Antibody Fv design against free methionine-R-sulfoxide reductase

A loop proline was the most distinctive residue of this site on bacterial free methionine-R-sulfoxide reductase, with aromatic and acidic side chains of the starting antibody gathered around it. All structures and binding outcomes here were predicted by computation rather than measured.

Target: MRLALDHGVCARCATTGQPVVVADVQQFPGHVACDQRSKSEIVLPVRNRQGALFAVLDIDSASLNAFDEQDVRGLTPILQKLQQIG

Starting design: VH: QVHLVQSGSELKKPGASVKVSCKASGYSSDDLNIKWVRQAPGQGLEWMGWIEAFFGESAYAQGFTGRFVFSLDTSVDTAFLEISSLKTEDTGIYYCATPLNPYLYDGGGASARLEVWGRGTLVTVSS VL: QSVLTQPPSASGTPGQSVNISCSGSSSNIGDYHVYWYQQLPGTAPKLLIYRNNRRASGVPDRFSGSKSDTSASLAISGLRSEDEADYYCATSDSSTREVLFGGGTKLTVL

Co-folded model of the target and the binder:
């Protein structure tokens, strides 16, 4: 598991084990601007076969509002398949 | 189920202070994410700002950077709004509101996604 | 500058349709999702529409939202007397880092 302490969104996901969807990184509490081109972000927990969180999937976009609940629903089956392999 | 219970009406004189409470239920203490909205008599909704527990941050709208203070007591899942040096123009209903999933679906800081509202606290300031 | 403009009033008869407009700018409606709130007399606001066009839980499908460029619209079809209320649009604004509410529209059902 890797906690990106300079990305508060990743820390929220890693701490709670829940997805985080950020419409605007500049308005999100705890955000540290490491990449000025990044405007929106989605972070999902990545778990091993035992169900333990060992990483986060962090995706940035240069566009505001690039992610929503449909992306959570779309990515979850992919991460479930990775969980079965890992 | 998340809901917000606000303290009762307040009648104050100019120069006094008031502290409005907003108790959340159905949240984890770390998920407290409270937005404050004012409505003056006969007028529309006015954004005041927000406070949240997970990162320990808050922000105030431009007109609310002085006499208005947000705070949290996570041991009792309660947000507070304190208004000092009350003026008659502070008269209004003060709402707390929150998204259901404040960090999951655009519910962070200055987000207009206000899924749950308290009933409001009427503050009347008159001489 | 950073203002969401709504008509101050709107009216219709039972069974008809009404649209309530919300005009903003690129720094708010252009960049962010629009939300709509209903406020019945003497009550707290209630979320009707989130993310431009999605209905909140329990909201009848005769309420719908849309957004184009820097404008948004709330449509109410099949008007009923219980729809008499104030309606507010809201969105974030990147220039101020605040939420904006529109001035509100008082809907009368005649």
């Amino acid at each position: 598991m890797r906690l990106a302490l300079d990305h508060g969104v990743c820390a929220r996901c890693a701490t709670t084990g829940q997805p985080v969807v950020v419409a605007d990184v500049q308005q999100f509490p705890g955000h540290v601007a490491c990449d000025q081109r990044s405007k929106s972000e989605i972070v999902l927990p990545v778990r091993n076969r035992q169900g333990a969180l060992f990483a986060v999937l962090d995706i940035d976009s240069a566009s505001l509002n690039a992610f929503d609940e449909q992306d959570v629903r779309g990515l979850t089956p992919i991460l479930q398949k990775l969980q079965q392999i890992g | 189920q998340v809901h917000l219970v606000q303290s009762g009406s307040e009648l104050k004189k100019p120069g006094a202070s008031v502290k409005v409470s907003c108790k959340a239920s159905g949240y984890s203490s770390d998920d407290l994410n409270i937005k404050w909205v004012r409505q003056a008599p006969g007028q529309g909704l006015e954004w005041m700002g927000w406070i949240e527990a997970f990162f320990g941050e808050s922000a105030y709208a431009q007109g609310f950077t002085g006499r208005f203070v947000f705070s949290l007591d996570t041991s009792v899942d309660t947000a507070f709004l304190e208004i000092s040096s009350l003026k008659t123009e502070d008269t209004g209903i003060y709402y707390c509101a929150t998204p259901l999933n404040p960090y999951l679906y655009d519910g962070g800081g200055a987000s207009a996604r206000l899924e749950v509202w308290g009933r409001g606290t009427l503050v009347t300031v008159s001489s | 500058q950073s203002v969401l403009t709504q008509p101050p009033s709107a009216s219709g008869t039972p069974g008809q349709s009404v649209n309530i407009s919300c005009s903003g700018s690129s720094s708010n409606i252009g960049d962010y999702h629009v939300y709509w709130y209903q406020q019945l007399p003497g009550t707290a606001p209630k979320l009707l529409i989130y993310r431009n066009n999605r209905r909140a839980s329990g909201v009848p499908d005769r309420f719908s939202g849309s957004k184009s460029d820097t404008s948004a619209s709330l449509a109410i079809s099949g008007l009923r007397s219980e729809d008499e209320a104030d309606y507010y649009c809201a969105t974030s604004d990147s220039s101020t880092r605040e939420v904006l509410f529109g001035g509100g529209t008082k809907l009368t059902v005649l």

HC and LC mark the binder's heavy and light chains, and unprefixed residues belong to the target. Numbering is sequential along each chain.

Initially, CDR-H2 covered that proline, Pro29, while HC Asp31 paired with Arg12 and CDR-H3 bonded to the strand at Val21. LC arginines met Asp68 and Glu69. This design was the first reference, the running best against which mutants were judged.

Mutant 1. HC E52D shortened an acid lying against Pro29, and LC Y32H replaced a tyrosine that touched Leu64 and hydrogen-bonded to Asp24 and Gln27. The substitutions increased predicted affinity, and both entered the reference. HC Asp52 stayed on Pro29, while LC His32 lost the hydrogen bonds but still touched Asp24 and Leu64. HC Ala110 gained a backbone bond to Gln27 as HC Leu104 lost one to Val21, so the benefit may have come from CDR-H3 resettling.

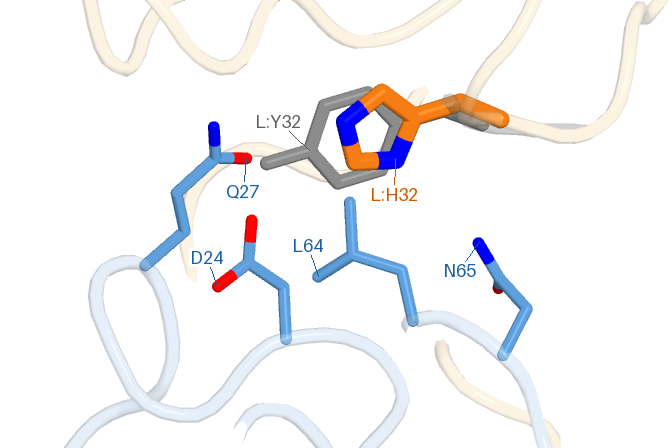
LC Y32H, with the old side chain gray, the new one orange, and target Asp24, Gln27 and Leu64 blue. Here and below, any dashes link polar atoms that lie close in one sampled model; the discussion ignores those that don't recur across predictions.

Mutant 2. HC L104F enlarged a leucine resting on Pro19, and LC R97L replaced an arginine that hydrogen-bonded to Gln26 and lay along Gln27. Binding dropped, per the model. HC Phe104 moved to Val21 and Glu69, LC Leu97 kept only the packing, and LC Arg54 lost its salt bridge to Glu69. The lost polar contacts may have outweighed the new packing.

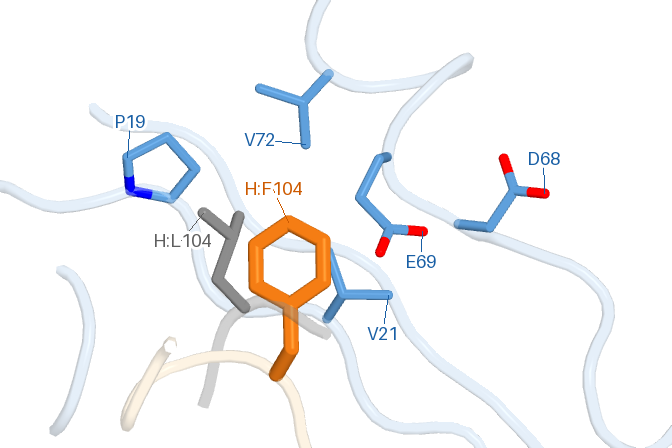
HC L104F beside target Pro19, Val21 and Glu69.

Mutant 3. HC L100E, at a position without steady contact, accompanied HC Y103V and HC Y105L. HC Tyr103 had touched Arg12 and Phe28 and paired backbones with Val21, while HC Tyr105 met Glu69. Interaction was predicted to be strongly disfavoured. No reliable pose emerged, perhaps because aliphatic side chains could not replace the broad rings.

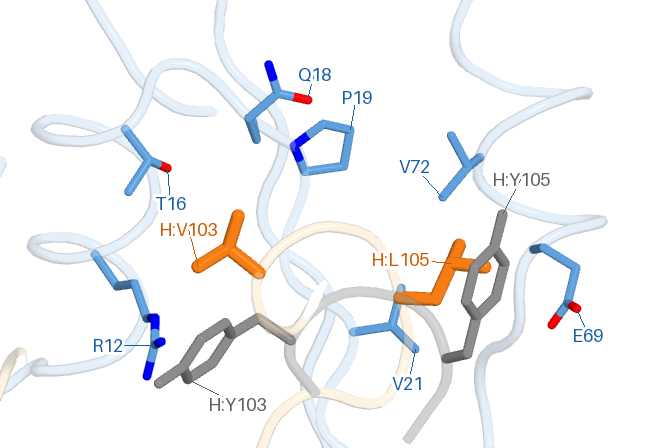
HC Y103V and HC Y105L near target Arg12, Val21 and Glu69.

Mutant 4. HC D106F replaced an aspartate grazing Val21, Ala23 and Asn65, and LC R51L removed an arginine salt-bridged to Asp68. Modelled in complex, this was seemingly a weaker binder. HC Phe106 gained a backbone bond to Val21, but LC Leu51 scarcely reached Asp68 or Glu69, and HC Ala110 left Gln27. Losing a positive charge beside two target acids was a plausible cost.

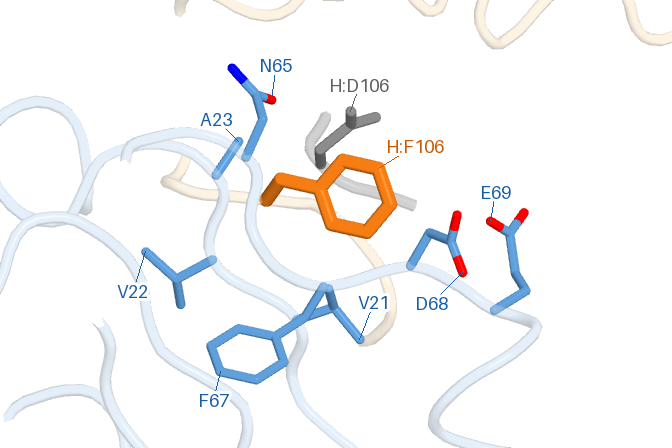
HC D106F near target Val21, Ala23 and Asn65.

Mutant 5. HC F55I replaced a ring spanning Gly8, Val9, Arg12, Pro29 and Gly30. LC D31F altered a residue touching Leu64 and backbone-bonded to Asn65, and LC Y50Q a framework position without steady contact. The changes sharply decreased predicted affinity. The pose became uncertain, possibly because branched isoleucine could not cover the same surface as a flat ring.

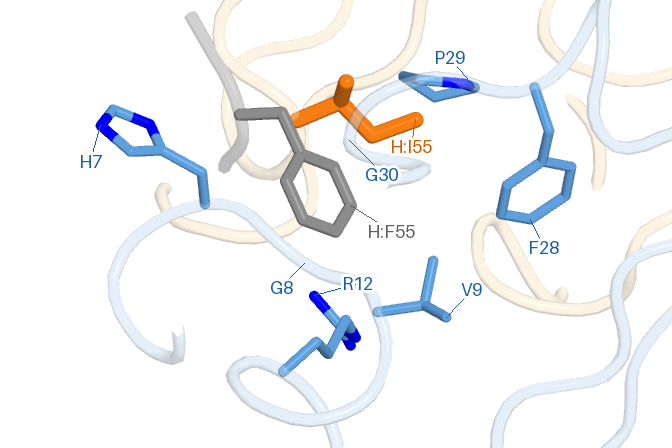
HC F55I, laid onto the reference pose, with target Gly8, Arg12 and Pro29.

Mutant 6. HC W50Y and HC D52I changed two side chains that rested against Pro29. Modelled binding fell steeply, and no dependable placement was found. Proline stacks well on aromatic faces, so shrinking the tryptophan may have hurt, although the loss of the aspartate could also have contributed.

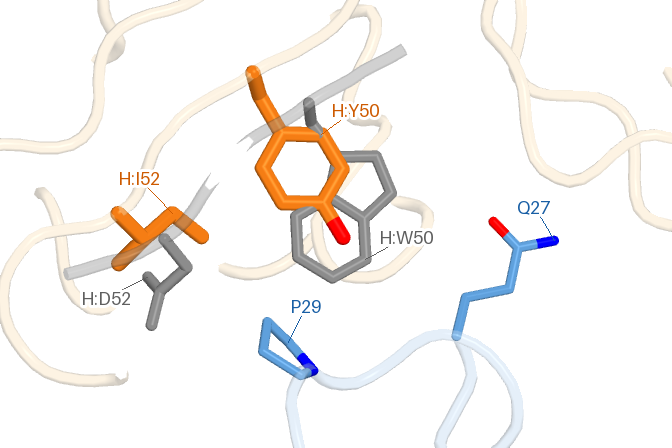
HC W50Y and HC D52I beside target Gln27 and Pro29.

Mutant 7. HC G108T enlarged a glycine skimming Gln27, Phe28 and Pro29. LC Y50R added charge at a position without steady contact, and LC S94M lengthened a serine grazing Asp24, Gln27 and Leu64. Interaction was heavily disfavoured in the prediction. With the pose unresolved, contacts offered no explanation.

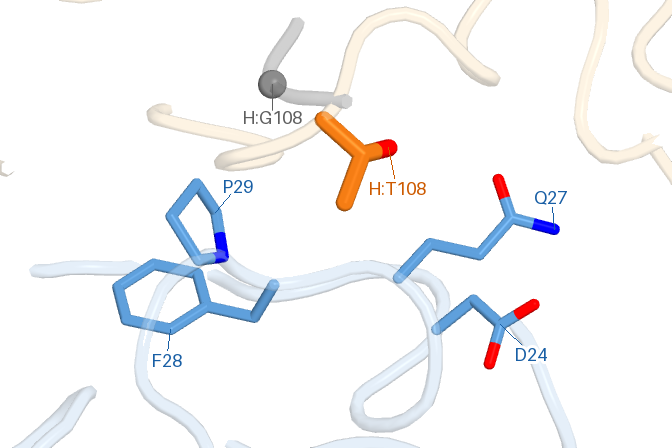
HC G108T near target Gln27, Phe28 and Pro29.

Mutant 8. HC F55Y added a hydroxyl to the ring between Gly8 and Pro29. HC E57V replaced a glutamate touching Pro29 and bonded to the Gly30 backbone, and HC G109S a glycine skimming Gln27 to Pro29. The model indicated a far weaker binder with no trustworthy pose. Crowding around the proline loop was one possible cause.

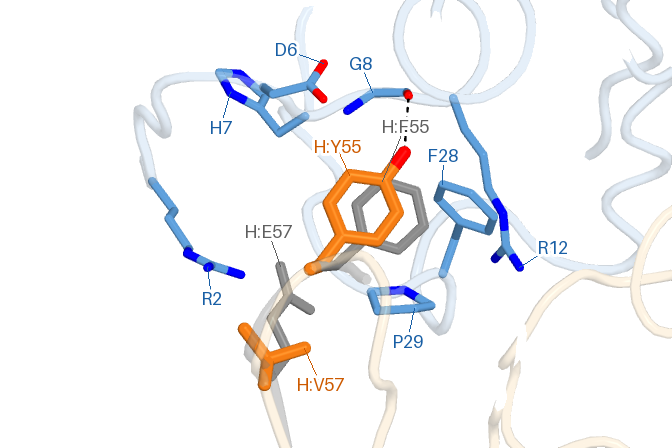
HC F55Y and HC E57V near target Gly8, Arg12 and Pro29.

Mutant 9. HC D31S removed the acid paired with Arg12, HC F55W enlarged the ring against that arginine, and LC R97L removed the hydrogen-bond partner of Gln26. Together they greatly decreased computed affinity. No pose was secure, perhaps because both charge pairing and packing at Arg12 were disturbed.

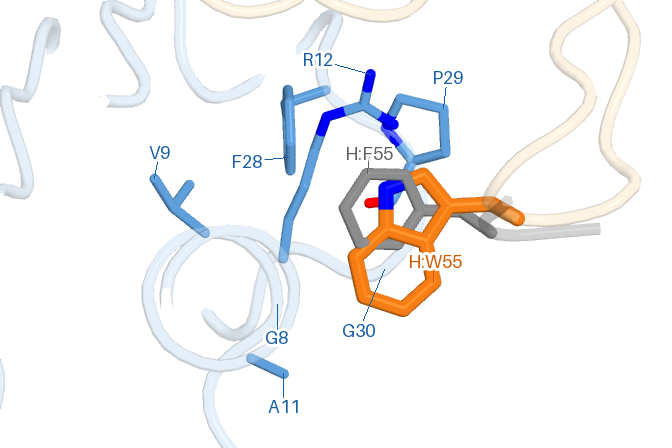
HC F55W beside target Gly8, Arg12 and Pro29.

Mutant 10. HC G108I added bulk to a glycine skimming the proline loop, and LC E98G removed a side chain grazing Gln27. Binding declined, according to the model. HC Ile108 and HC Phe55 reached Phe28, but packing at Gly30 and Pro19 was lost, as was the HC Ala110 backbone bond to Gln27. The isoleucine may have displaced CDR-H3.

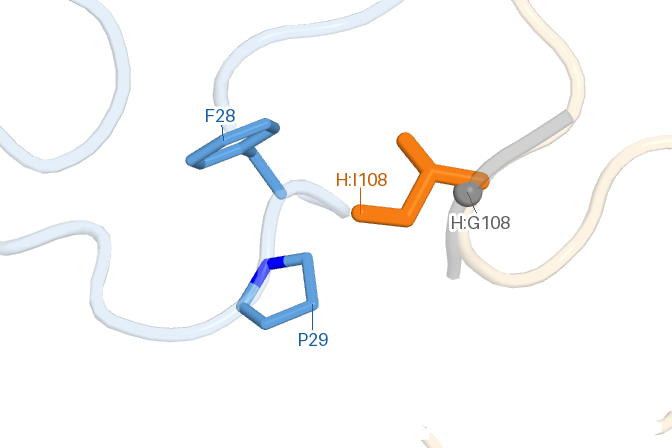
HC G108I beside target Phe28 and Pro29.

Mutant 11. HC D30S changed an acid grazing Arg12, HC F54L a ring against Arg12 and Thr15, and HC E57M the glutamate at Pro29 and Gly30. Interaction was expected to be strongly disfavoured, and the complex could not be placed reliably. Aromatic faces suit arginine's flat, charged end, an interaction that leucine presumably lost.

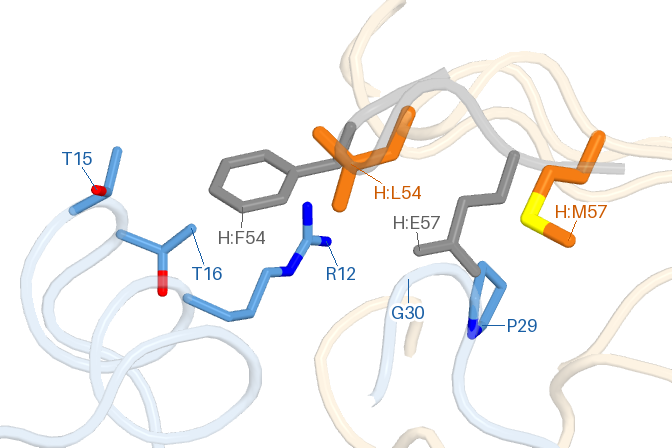
HC F54L and HC E57M near target Arg12, Thr15 and Pro29.

Mutant 12. HC Y103H shrank the ring on Arg12 and Phe28, while HC G108L and HC G109A enlarged both glycines skimming Gln27 to Pro29. As modelled, this was a much weaker binder. HC His103 nevertheless hydrogen-bonded to Arg12, HC Leu108 met Ala23, Asp24 and Gln27, and HC Ala109 bonded to the Gln27 backbone. HC Ala110 left Gln27 and LC Arg54 left Glu69, but the contacts did not explain so large a decline.

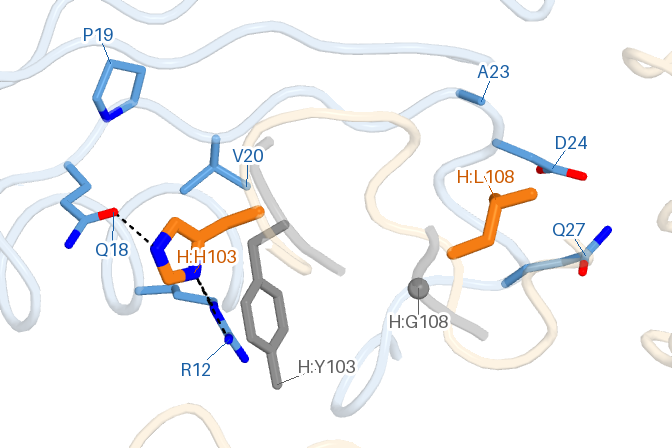
HC Y103H and HC G108L with target Arg12, Gln18, Asp24 and Gln27.

Mutant 13. HC Y105M replaced the tyrosine against Glu69, and LC R97F the arginine bonded to Gln26. The pair decreased predicted affinity. HC Met105 only brushed Glu69, and LC Phe97 lay against Gln26 and Gln27 without the hydrogen bond. Either loss could have been responsible.

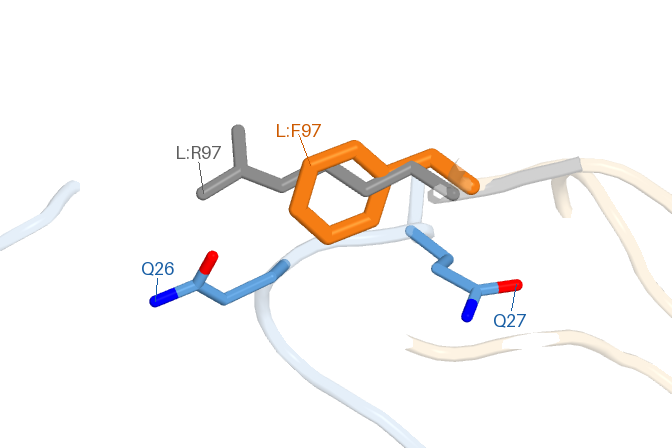
LC R97F beside target Gln26 and Gln27.

Mutant 14. HC F55V shrank the side chain spanning Gly8, Arg12 and Pro29. LC S94G trimmed a serine grazing Asp24, Gln27 and Leu64, and LC R97L replaced the arginine at Gln26. Binding dropped sharply, per the model, leaving no settled pose. Valine was probably too small to bridge the target's helix and loop.

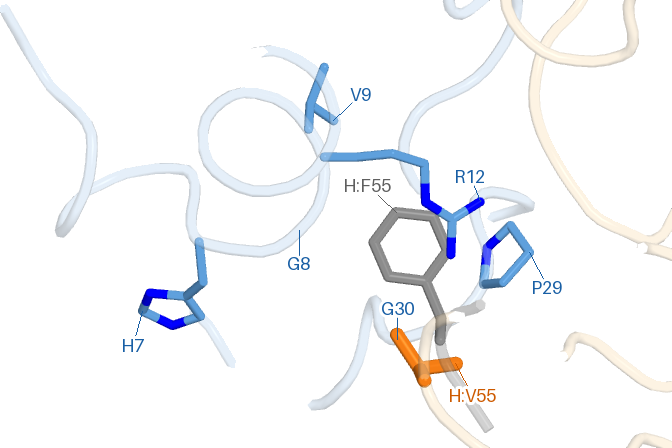
HC F55V near target Gly8, Arg12 and Pro29.

Mutant 15. HC E57K reversed the charge beside Pro29 and Gly30, HC L104V shortened the leucine on Pro19, and LC R97L replaced the arginine at Gln26. Interaction was predicted to be strongly favoured, and all three entered the reference. HC Lys57 only grazed Pro29, HC Val104 met Val21 and Glu69, and LC Leu97 rested on Gln27. HC Pro102 gained a backbone bond to Arg12, HC Tyr103 exchanged Phe28 for Thr16, and HC Tyr105 left Glu69. Valine favours extended backbones and may have seated CDR-H3 better along the target strand, though no substitution was isolated.

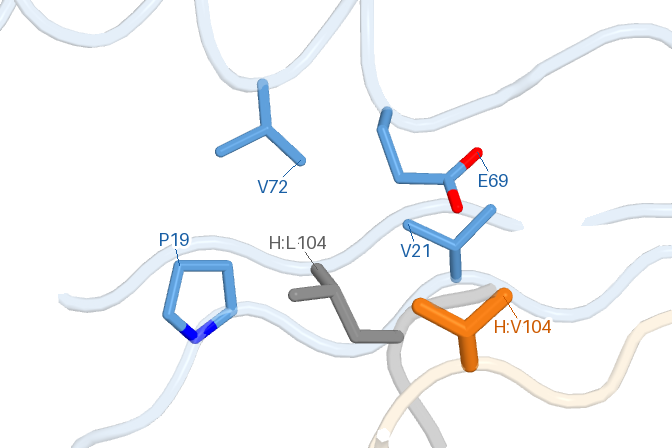
HC L104V beside target Pro19, Val21 and Glu69.

Mutant 16. HC Y103V removed the ring now lying against Arg12, Thr16 and Gln18, and LC L97K replaced the leucine on Gln27. In the model, this appeared a far weaker binder than the new reference. HC Val103 kept Gln18 and the Val21 backbone bond but lost Arg12 and Thr16, while LC Lys97 hardly met Gln26 or Gln27. Backbone pairing apparently could not make up for the lost side-chain packing.

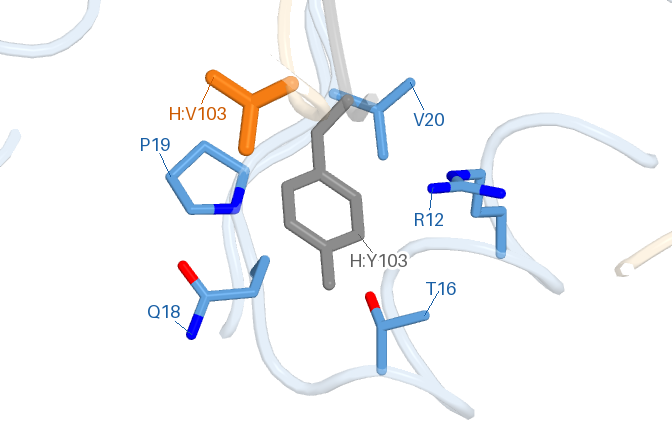
HC Y103V near target Arg12, Thr16 and Gln18.

The best design was mutant 15, carrying HC E52D, HC E57K, HC L104V, LC Y32H and LC R97L. It was predicted to bind far better than the start, with a confident interface.

Final design: VH: QVHLVQSGSELKKPGASVKVSCKASGYSSDDLNIKWVRQAPGQGLEWMGWIDAFFGKSAYAQGFTGRFVFSLDTSVDTAFLEISSLKTEDTGIYYCATPLNPYVYDGGGASARLEVWGRGTLVTVSS VL: QSVLTQPPSASGTPGQSVNISCSGSSSNIGDHHVYWYQQLPGTAPKLLIYRNNRRASGVPDRFSGSKSDTSASLAISGLRSEDEADYYCATSDSSTLEVLFGGGTKLTVL

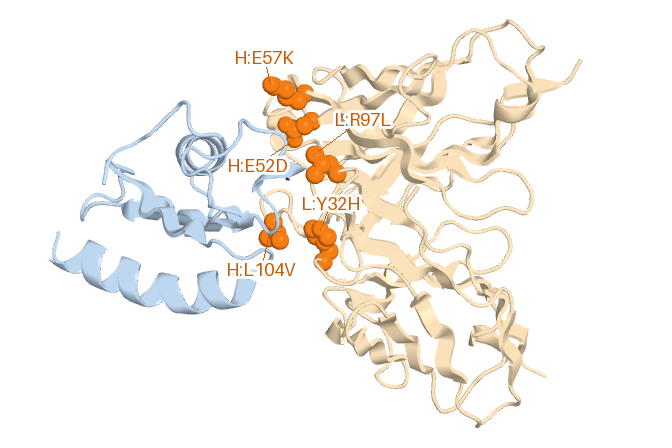
The final complex, with the target pale blue, the binder pale orange and the substituted side chains as orange spheres.

Overall, the predictions favoured aromatic cover for Arg12 and Pro29 from HC Trp50, HC Phe54, HC Phe55 and HC Tyr103. They also favoured CDR-H3 pairing with the target strand around a compact HC Val104. In the final model, HC Tyr105 bonded to the Val21 and Ala23 backbones, hydrogen-bonded to Arg12, and lay against Val20, Val22, Phe28 and Pro29. Complementary charges completed the interface, with HC Asp31 at Arg12, and HC Arg113 and LC Arg51 at Glu69. Simple packing appeared sufficient for LC His32 on Leu64 and LC Leu97 on Gln27.

The predictions argued against replacing those HC aromatics, even with other rings, enlarging HC Gly108 or HC Gly109, or removing the charges of HC Asp31 and LC Arg51. Every mutant combined substitutions, so these preferences remained inferences: LC R97L appeared in several weaker predicted binders as well as in the best.